The target is a bacterial rubrerythrin diiron-binding domain-containing protein: MPKFFNAVEVIDMGIKKEEKRRDFYGYAAEKFQEKDMKELFTKLRDWEKAHIEKFTEIKNGIDETKVTEYYQGEFDAYIKAATDDMLYQQISPEWFAKNVKEPLAAINYGMSFEKDAILFFSELIGYVISQSKDKLQQLINEEKKHLVYLAELKKKYQ

The starting design is a 71-residue minibinder: SLEELEAMLRRLQHLLSILQQLRQVHADFFAMSPSIPEEEPQRALGKLQSAIERVKAVIREVKREIRRARQ

The two are predicted to dock like this:
Amino acid sequence: MPKFFNAVEVIDMGIKKEEKRRDFYGYAAEKFQEKDMKELFTKLRDWEKAHIEKFTEIKNGIDETKVTEYYQGEFDAYIKAATDDMLYQQISPEWFAKNVKEPLAAINYGMSFEKDAILFFSELIGYVISQSKDKLQQLINEEKKHLVYLAELKKKYQ
Amino acid sequence: SLEELEAMLRRLQHLLSILQQLRQVHADFFAMSPSIPEEEPQRALGKLQSAIERVKAVIREVKREIRRARQ
């Protein structure tokens, strides 16, 4: 049951997801004039920007160690599902304008994106070297905080 | 070894849980996004379901190997 995978490719997918979340939060911060919406979505955008830098550090650290080989068939199935992730592929200014017309929609989409990030990073942590695991766990914990902030804001707009 | 098989099982069960939750997140996203052509959600959710079934099959095989190793 041993398998081989390219951890750099999986990390690059994580960076791409962060970039799409950053863009989404930016669109929401620009569109909605409610003070609490603008404040939270601006912070979320900036936090995702910082995550891109931290994820890039994790990627660069992989070159120091052996690639971990686990479950080639199962990981390949996960990679195919994650690569075909329609959740992020749709994010554009045009899609946003058509689909995100009210604060509650932006909040719900944001929560979906944060749940995806938590799940993706949680699976990824098993494939990084030990010194990168603490950094990745910190990123997971930060995405969990984002989900909580969005959930609290949601109560106001339900 | 038995220890290695048991560690593999725990990782596979974690992966299964992740895939099941990921499928639900995508299903919820598509429910909110009616402008996406219907064939795209069907394809994406189908790929996730196929991955789930593949992992379930491997879990069954690893469980059989563990039983064999305990004899």

The site is mostly helical, mixing hydrophobic target residues such as Y78, L87, Y109 and L119 with the acids E74, D84, D116 and E123. The binder covers it with two helices and their connecting loop. All structures and outcomes here are computed rather than measured, so real binding may differ. Residues belong to the binder unless identified as the target's.

Problem: What does L12W+V62F do, placing an aromatic ring on each helix?

Solution: Predicted affinity is about the same, and the start remains the running best. L12 lies against target E74, whereas W12 and F62 both meet target Y71. A51 and V55 lose their contacts, which may cancel any gain.

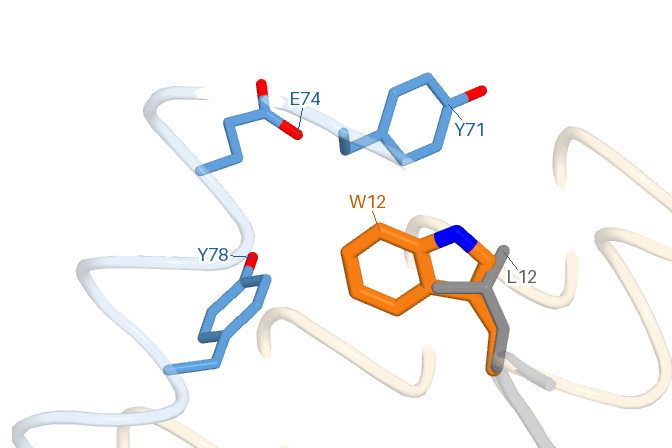
L12W beside target Y71, E74 and Y78, with the old side chain gray, the new one orange and target residues blue. The close-ups each come from a single predicted structure, whose polar contacts are dashed; the discussion ignores those that don't recur across predictions.

Problem: How about M8L+V58N, again one mutation per helix?

Solution: The candidate draws level in silico and is not kept. L8 adds target Y70 to methionine's contact with target Y71. Position 58 moves from target E74 to Y71, and V55 leaves target E74, suggesting an even trade.

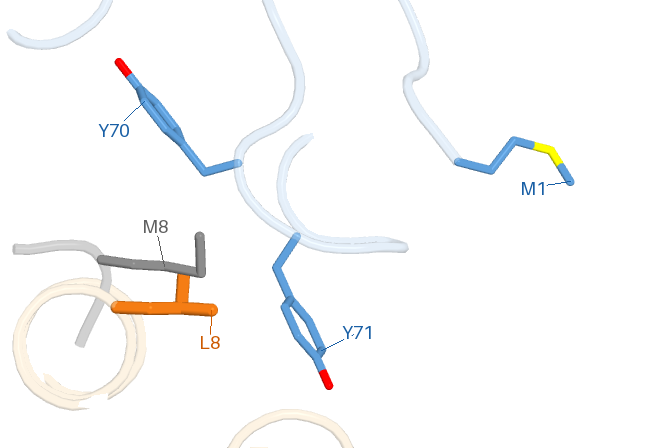
M8L with target M1, Y70 and Y71.

Problem: What follows when M8E+E40Q+R43K+V58E rearranges charge on both helices?

Solution: Predicted affinity is lower. Q40 gains a hydrogen bond to target Q90, and position 43 stays out of contact. However, E8 loses target Y71, and E58 puts a negative charge beside target E74, where valine previously rests. Repulsion and lost packing are plausible causes.

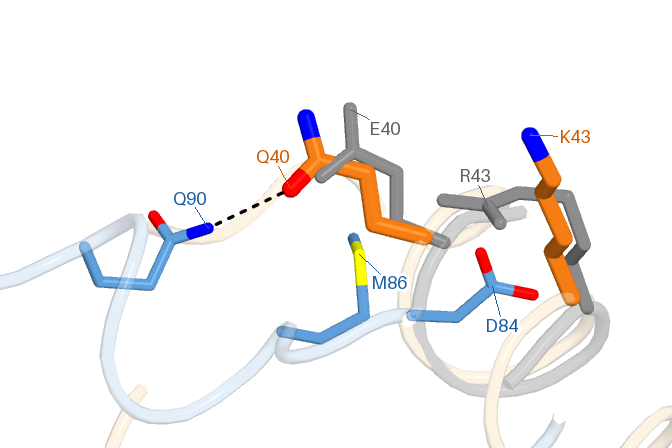
E40Q+R43K near target D84, M86 and Q90.

Problem: How does H14F+L22F, on helix 1, compare?

Solution: It comes out ahead in the prediction and becomes the running best. F14 settles against target S122, which histidine only grazes. F22 keeps target L119 and exchanges target D116 for A82 and F120. The larger ring probably suits this hydrophobic patch, though either mutation could supply the gain.

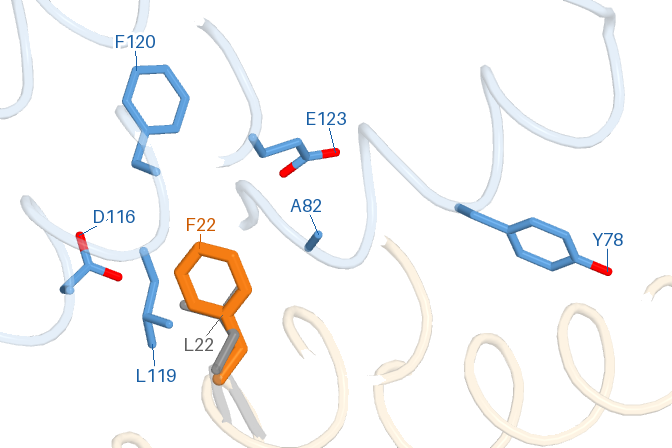
L22F among target Y78, A82, D116, L119 and F120.

Problem: What happens with M8L+S33A+R54L+V55T, spanning both helices and the loop?

Solution: This is expected to be a much weaker binder. A33 lacks the hydroxyl that bonds serine to target Y109. L8 and L54 merely brush the target, and T55 makes no lasting contact. These modest changes do not explain so large a drop.

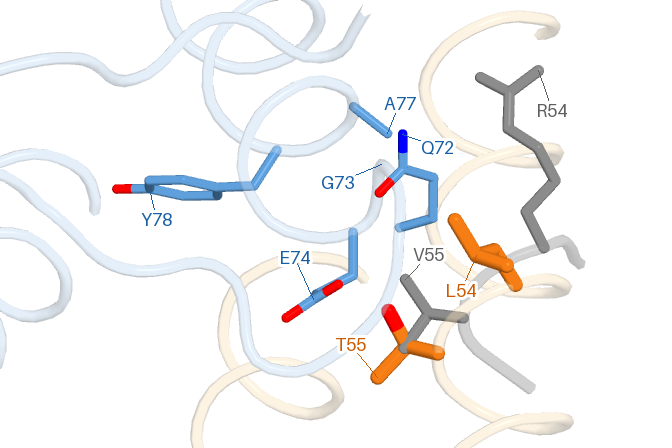
R54L+V55T beside target Q72, G73, E74 and A77.

Problem: Where does H26R+A31K+K47Y+V55T, two mutations per helix, leave the design?

Solution: It underperforms in silico. R26 keeps histidine's contact with target L87, adding backbone hydrogen bonds and a salt bridge to target D116, but it also approaches the positive target K17. That repulsion, or L15 losing target Y78, may outweigh the gains. The other mutated residues make little or no contact.

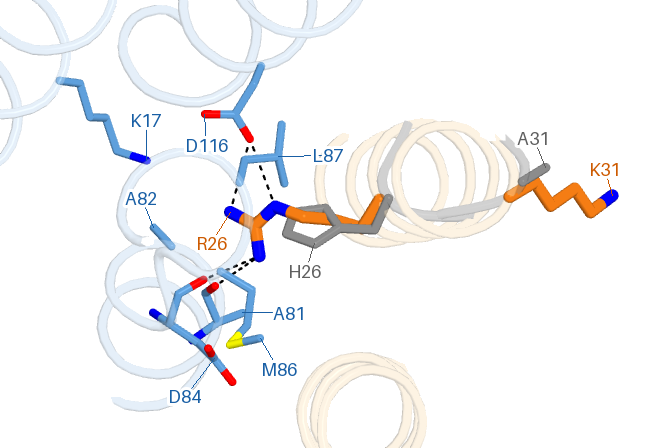
H26R+A31K with target K17, D84, L87 and D116.

Problem: What is the effect of L12I+Q21M on helix 1?

Solution: The pair is expected to reduce affinity sharply. I12 only skims target Y71 and E74, where leucine has no stable contact, and M21 leans on target L119 just as glutamine does. The contacts leave this loss unexplained.

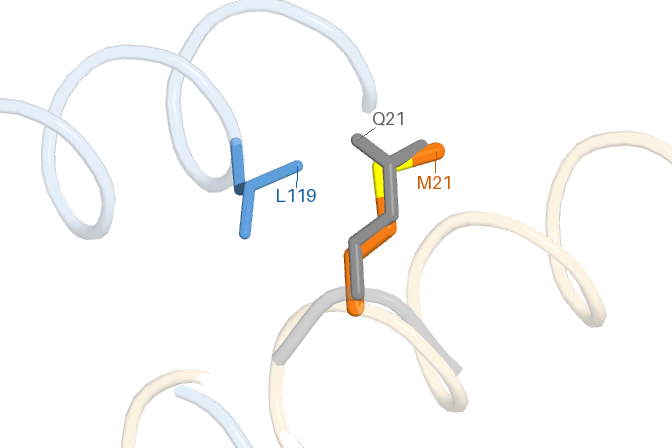
Q21M next to target L119.

Problem: How does M8L+L15R+H26Y+R54L fare, with three mutations on helix 1 and one on helix 2?

Solution: Predicted affinity is higher, and all four are carried forward. R15 preserves leucine's packing against target F75 and Y78 while adding a salt bridge to target E74. Y26 stays on target L87 and hydrogen-bonds to the backbone of target D84. Positions 8 and 54 join the interface, L8 at target T68 and Y70, L54 at target E74. Both leucines also appear in an earlier losing candidate, so their value may depend on context.

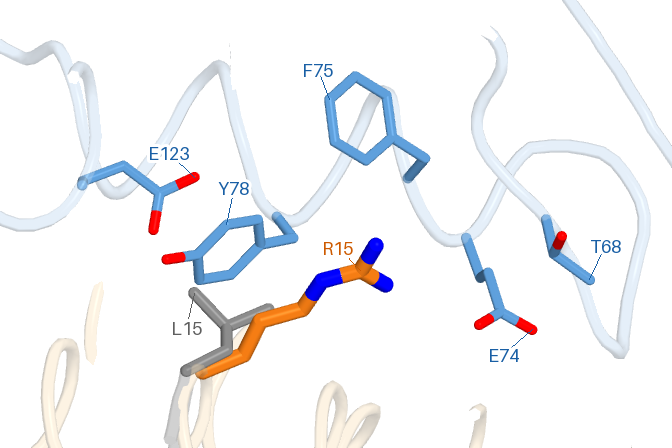
L15R among target E74, F75, Y78 and E123.

Problem: What does S33A+V55T, in the loop and helix 2, do to this running best?

Solution: The prediction hardly moves, and neither mutation is kept. A33 replaces the hydrogen bond to target Y109 with packing, while T55 gives up only a faint touch on target Y78. The serine's bond seems dispensable here.

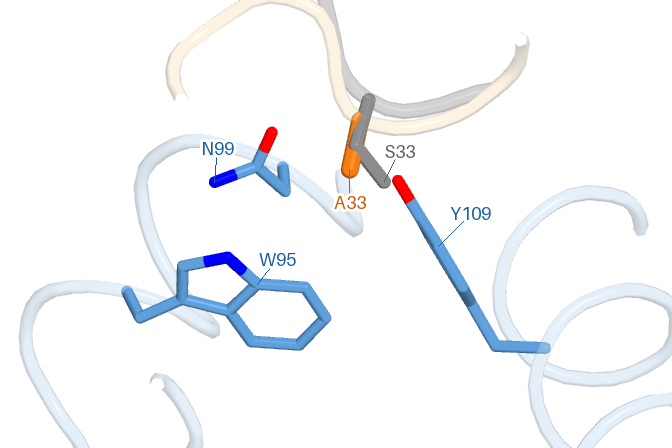
S33A near target W95, N99 and Y109.

Problem: What comes of the polar pair A44K+V58N on helix 2?

Solution: The candidate comes out behind in the prediction. K44 trades alanine's contact with target M86 for packing and a backbone hydrogen bond at target D84. N58 retains target Y71 but loses valine's contacts with target Y70 and E74. F29 also leaves target Q90 and W95, so thinner packing may be responsible.

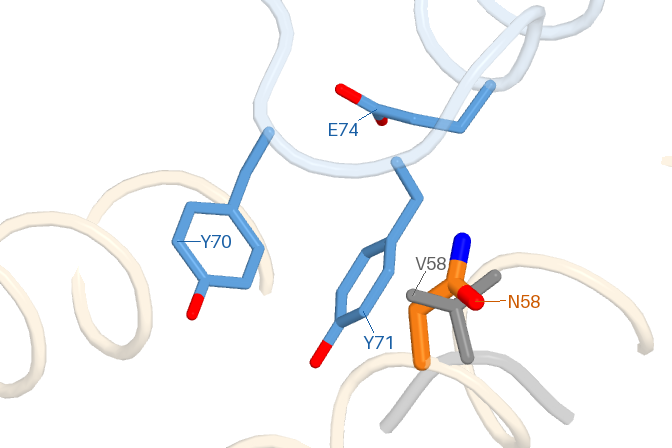
V58N beside target Y70, Y71 and E74.

Problem: What if F14H+A51K restores histidine on helix 1 and adds lysine on helix 2?

Solution: Predicted affinity is far lower. H14 hydrogen-bonds to target E123, which phenylalanine only brushes. K51 presses on target A81, while K47 and L48 both lose it. The long lysine may crowd a spot where alanine fits, although its effect is not isolated.

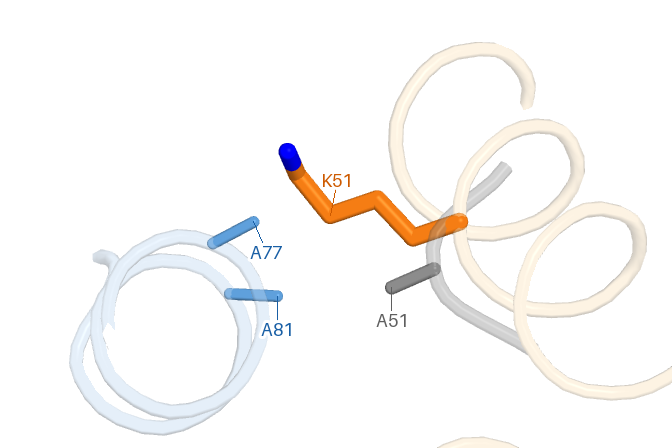
A51K with target A77 and A81.

Problem: How does helix 1 respond when Y26G+M32Y removes one ring and adds another?

Solution: The result is roughly a tie in silico, and the running best stands. G26 loses the bond to target D84 and the contact with target L87. Y32 reproduces methionine's contacts with target N108 and Y109. New polar contacts, including a salt bridge from R43 to target D84, may compensate.

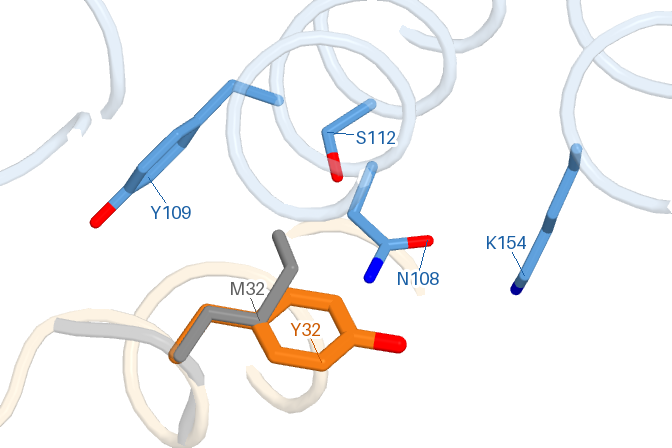
M32Y near target N108, Y109 and S112.

Problem: Where does L48F+V58N, on helix 2, land?

Solution: It outperforms the running best in silico and replaces it. F48 extends leucine's contact with target A81 to A82, plausibly because these small alanines leave room for a ring. N58 again keeps only target Y71, while R11 gains bonds to target E123 and Y127. V58N has now accompanied a tie, a loss and a gain, making F48 the likelier contributor, though it is never tested alone.

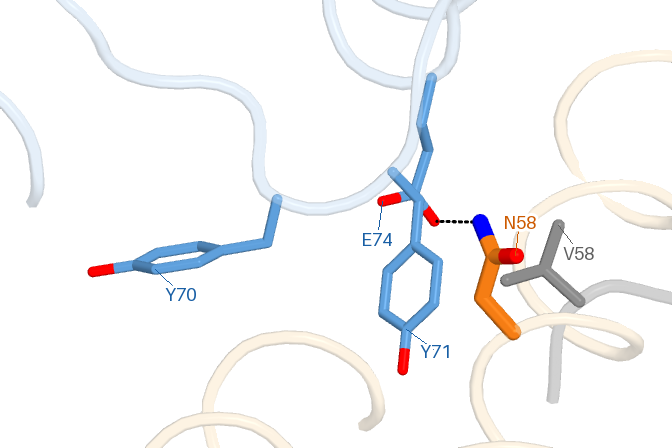
V58N with target Y70, Y71 and E74.

Problem: What happens when R15Q+E61R takes an arginine from helix 1 and puts one on helix 2?

Solution: The candidate is expected to be a weaker binder. Q15 rests on target Y78 but loses arginine's salt bridges to target E74 and E123 and its hydrogen bond to target Y127. Position 61 meets target Y71 either way, which points to the lost positive charge at 15.

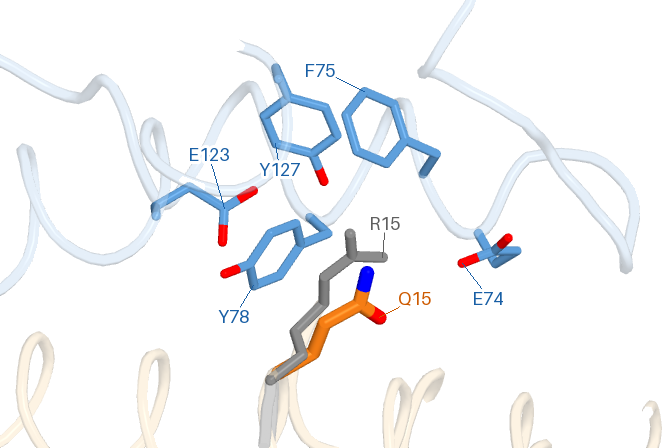
R15Q among target E74, Y78, E123 and Y127.

Problem: How does S33Y+N58F do, adding rings to the loop and helix 2?

Solution: It comes out far behind in the prediction. F58 keeps target Y71 and adds target E74, but Y33 loses serine's hydrogen bond to target Y109, and F29 leaves target F113. Since alanine can be tolerated at 33, bulk is a likelier problem than the missing bond.

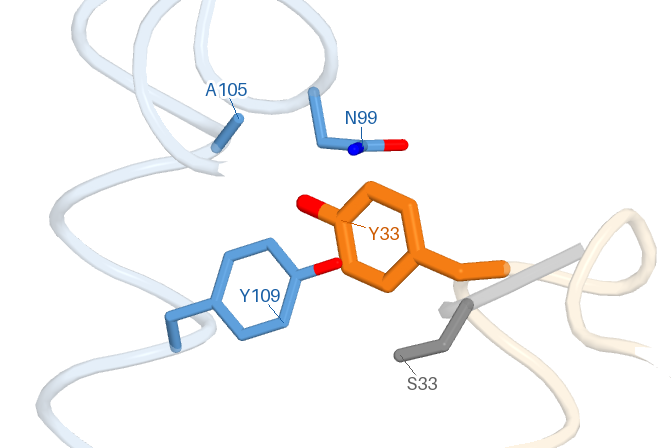
S33Y beside target N99, A105 and Y109.

Problem: And Y26H+I36T, in helix 1 and the loop?

Solution: These mutations are expected to reduce affinity. H26 stays on target L87 and hydrogen-bonds to target D116 in place of the target D84 backbone. T36 bonds to target Q90 but loses isoleucine's contact with target M86. Given the earlier tie with glycine at 26, that hydrophobic loss may matter more.

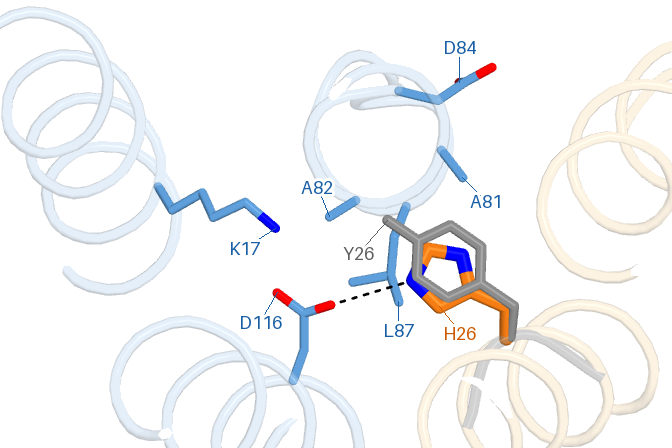
Y26H near target D84, L87 and D116.

Problem: What does the charged pair L54R+N58E bring to helix 2?

Solution: It underperforms by a wide margin in silico. R54 gives up leucine's contact with target E74, E58 loses target Y71, and L8 comes away from target Y70 and Y71. Both candidates with glutamate at 58 fall behind, consistent with an acid being unwelcome near target E74.

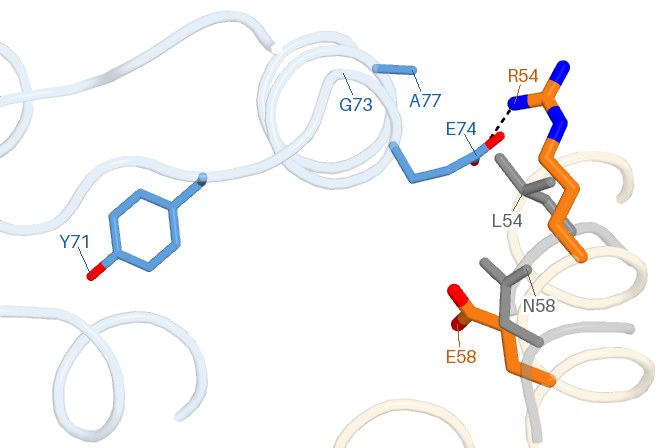
L54R+N58E with target Y71, G73, E74 and A77.

Problem: How does Y26R+E40D+V55T+V62T, spread over both helices, compare?

Solution: Predicted affinity is lower. R26 adds salt bridges to target D84 and D116 but again sits near target K17. D40 keeps target M86, T55 loses target E74, and T62 swaps packing for hydrogen bonds at target Y71. Repulsion and lost hydrophobic contact could both contribute.

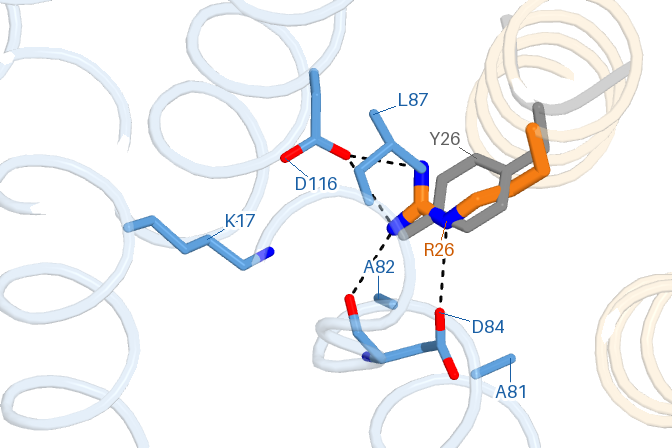
Y26R among target K17, D84, L87 and D116.

The overall best carries M8L+H14F+L15R+L22F+H26Y+L48F+R54L+V58N. It comes out far ahead of the start in the prediction, and its interface is modelled with confidence.

Its sequence is: SLEELEALLRRLQFRLSILQQFRQVYADFFAMSPSIPEEEPQRALGKFQSAIELVKANIREVKREIRRARQ

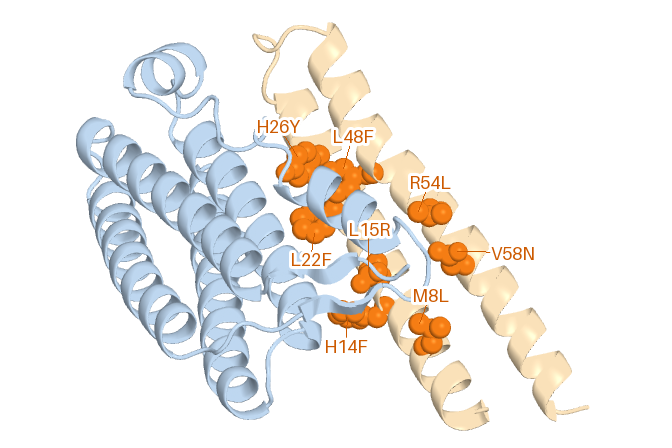
The whole final complex, with the target pale blue, the binder pale orange and side chains that differ from the start as orange spheres.

For this target, the predictions favor an aromatic center, with F22 against target Y78, A82, L119 and F120, and F48 over target A81 and A82. Beside it, they favor positive side chains at 11 and 15, facing the acidic patch of target E74 and E123. Hydrophobic contacts extend in both directions: L8 covers target Y70 and Y71, F14 meets target S122, and L54 lies along target E74, while F29, M32 and I36 cover the surface around target M86, L87 and Y109. Tyrosine fits at 26, though it appears replaceable.

The predictions also favor small residues at 33 and 51, and disfavor glutamate at 58, arginine at 26 near target K17, and polar replacements that give up packing on target M86. Because the mutations come in groups, each of these preferences is an inference. Across the candidates, an added hydrogen bond or salt bridge often fails to raise predicted affinity when it costs packing or brings like charges together.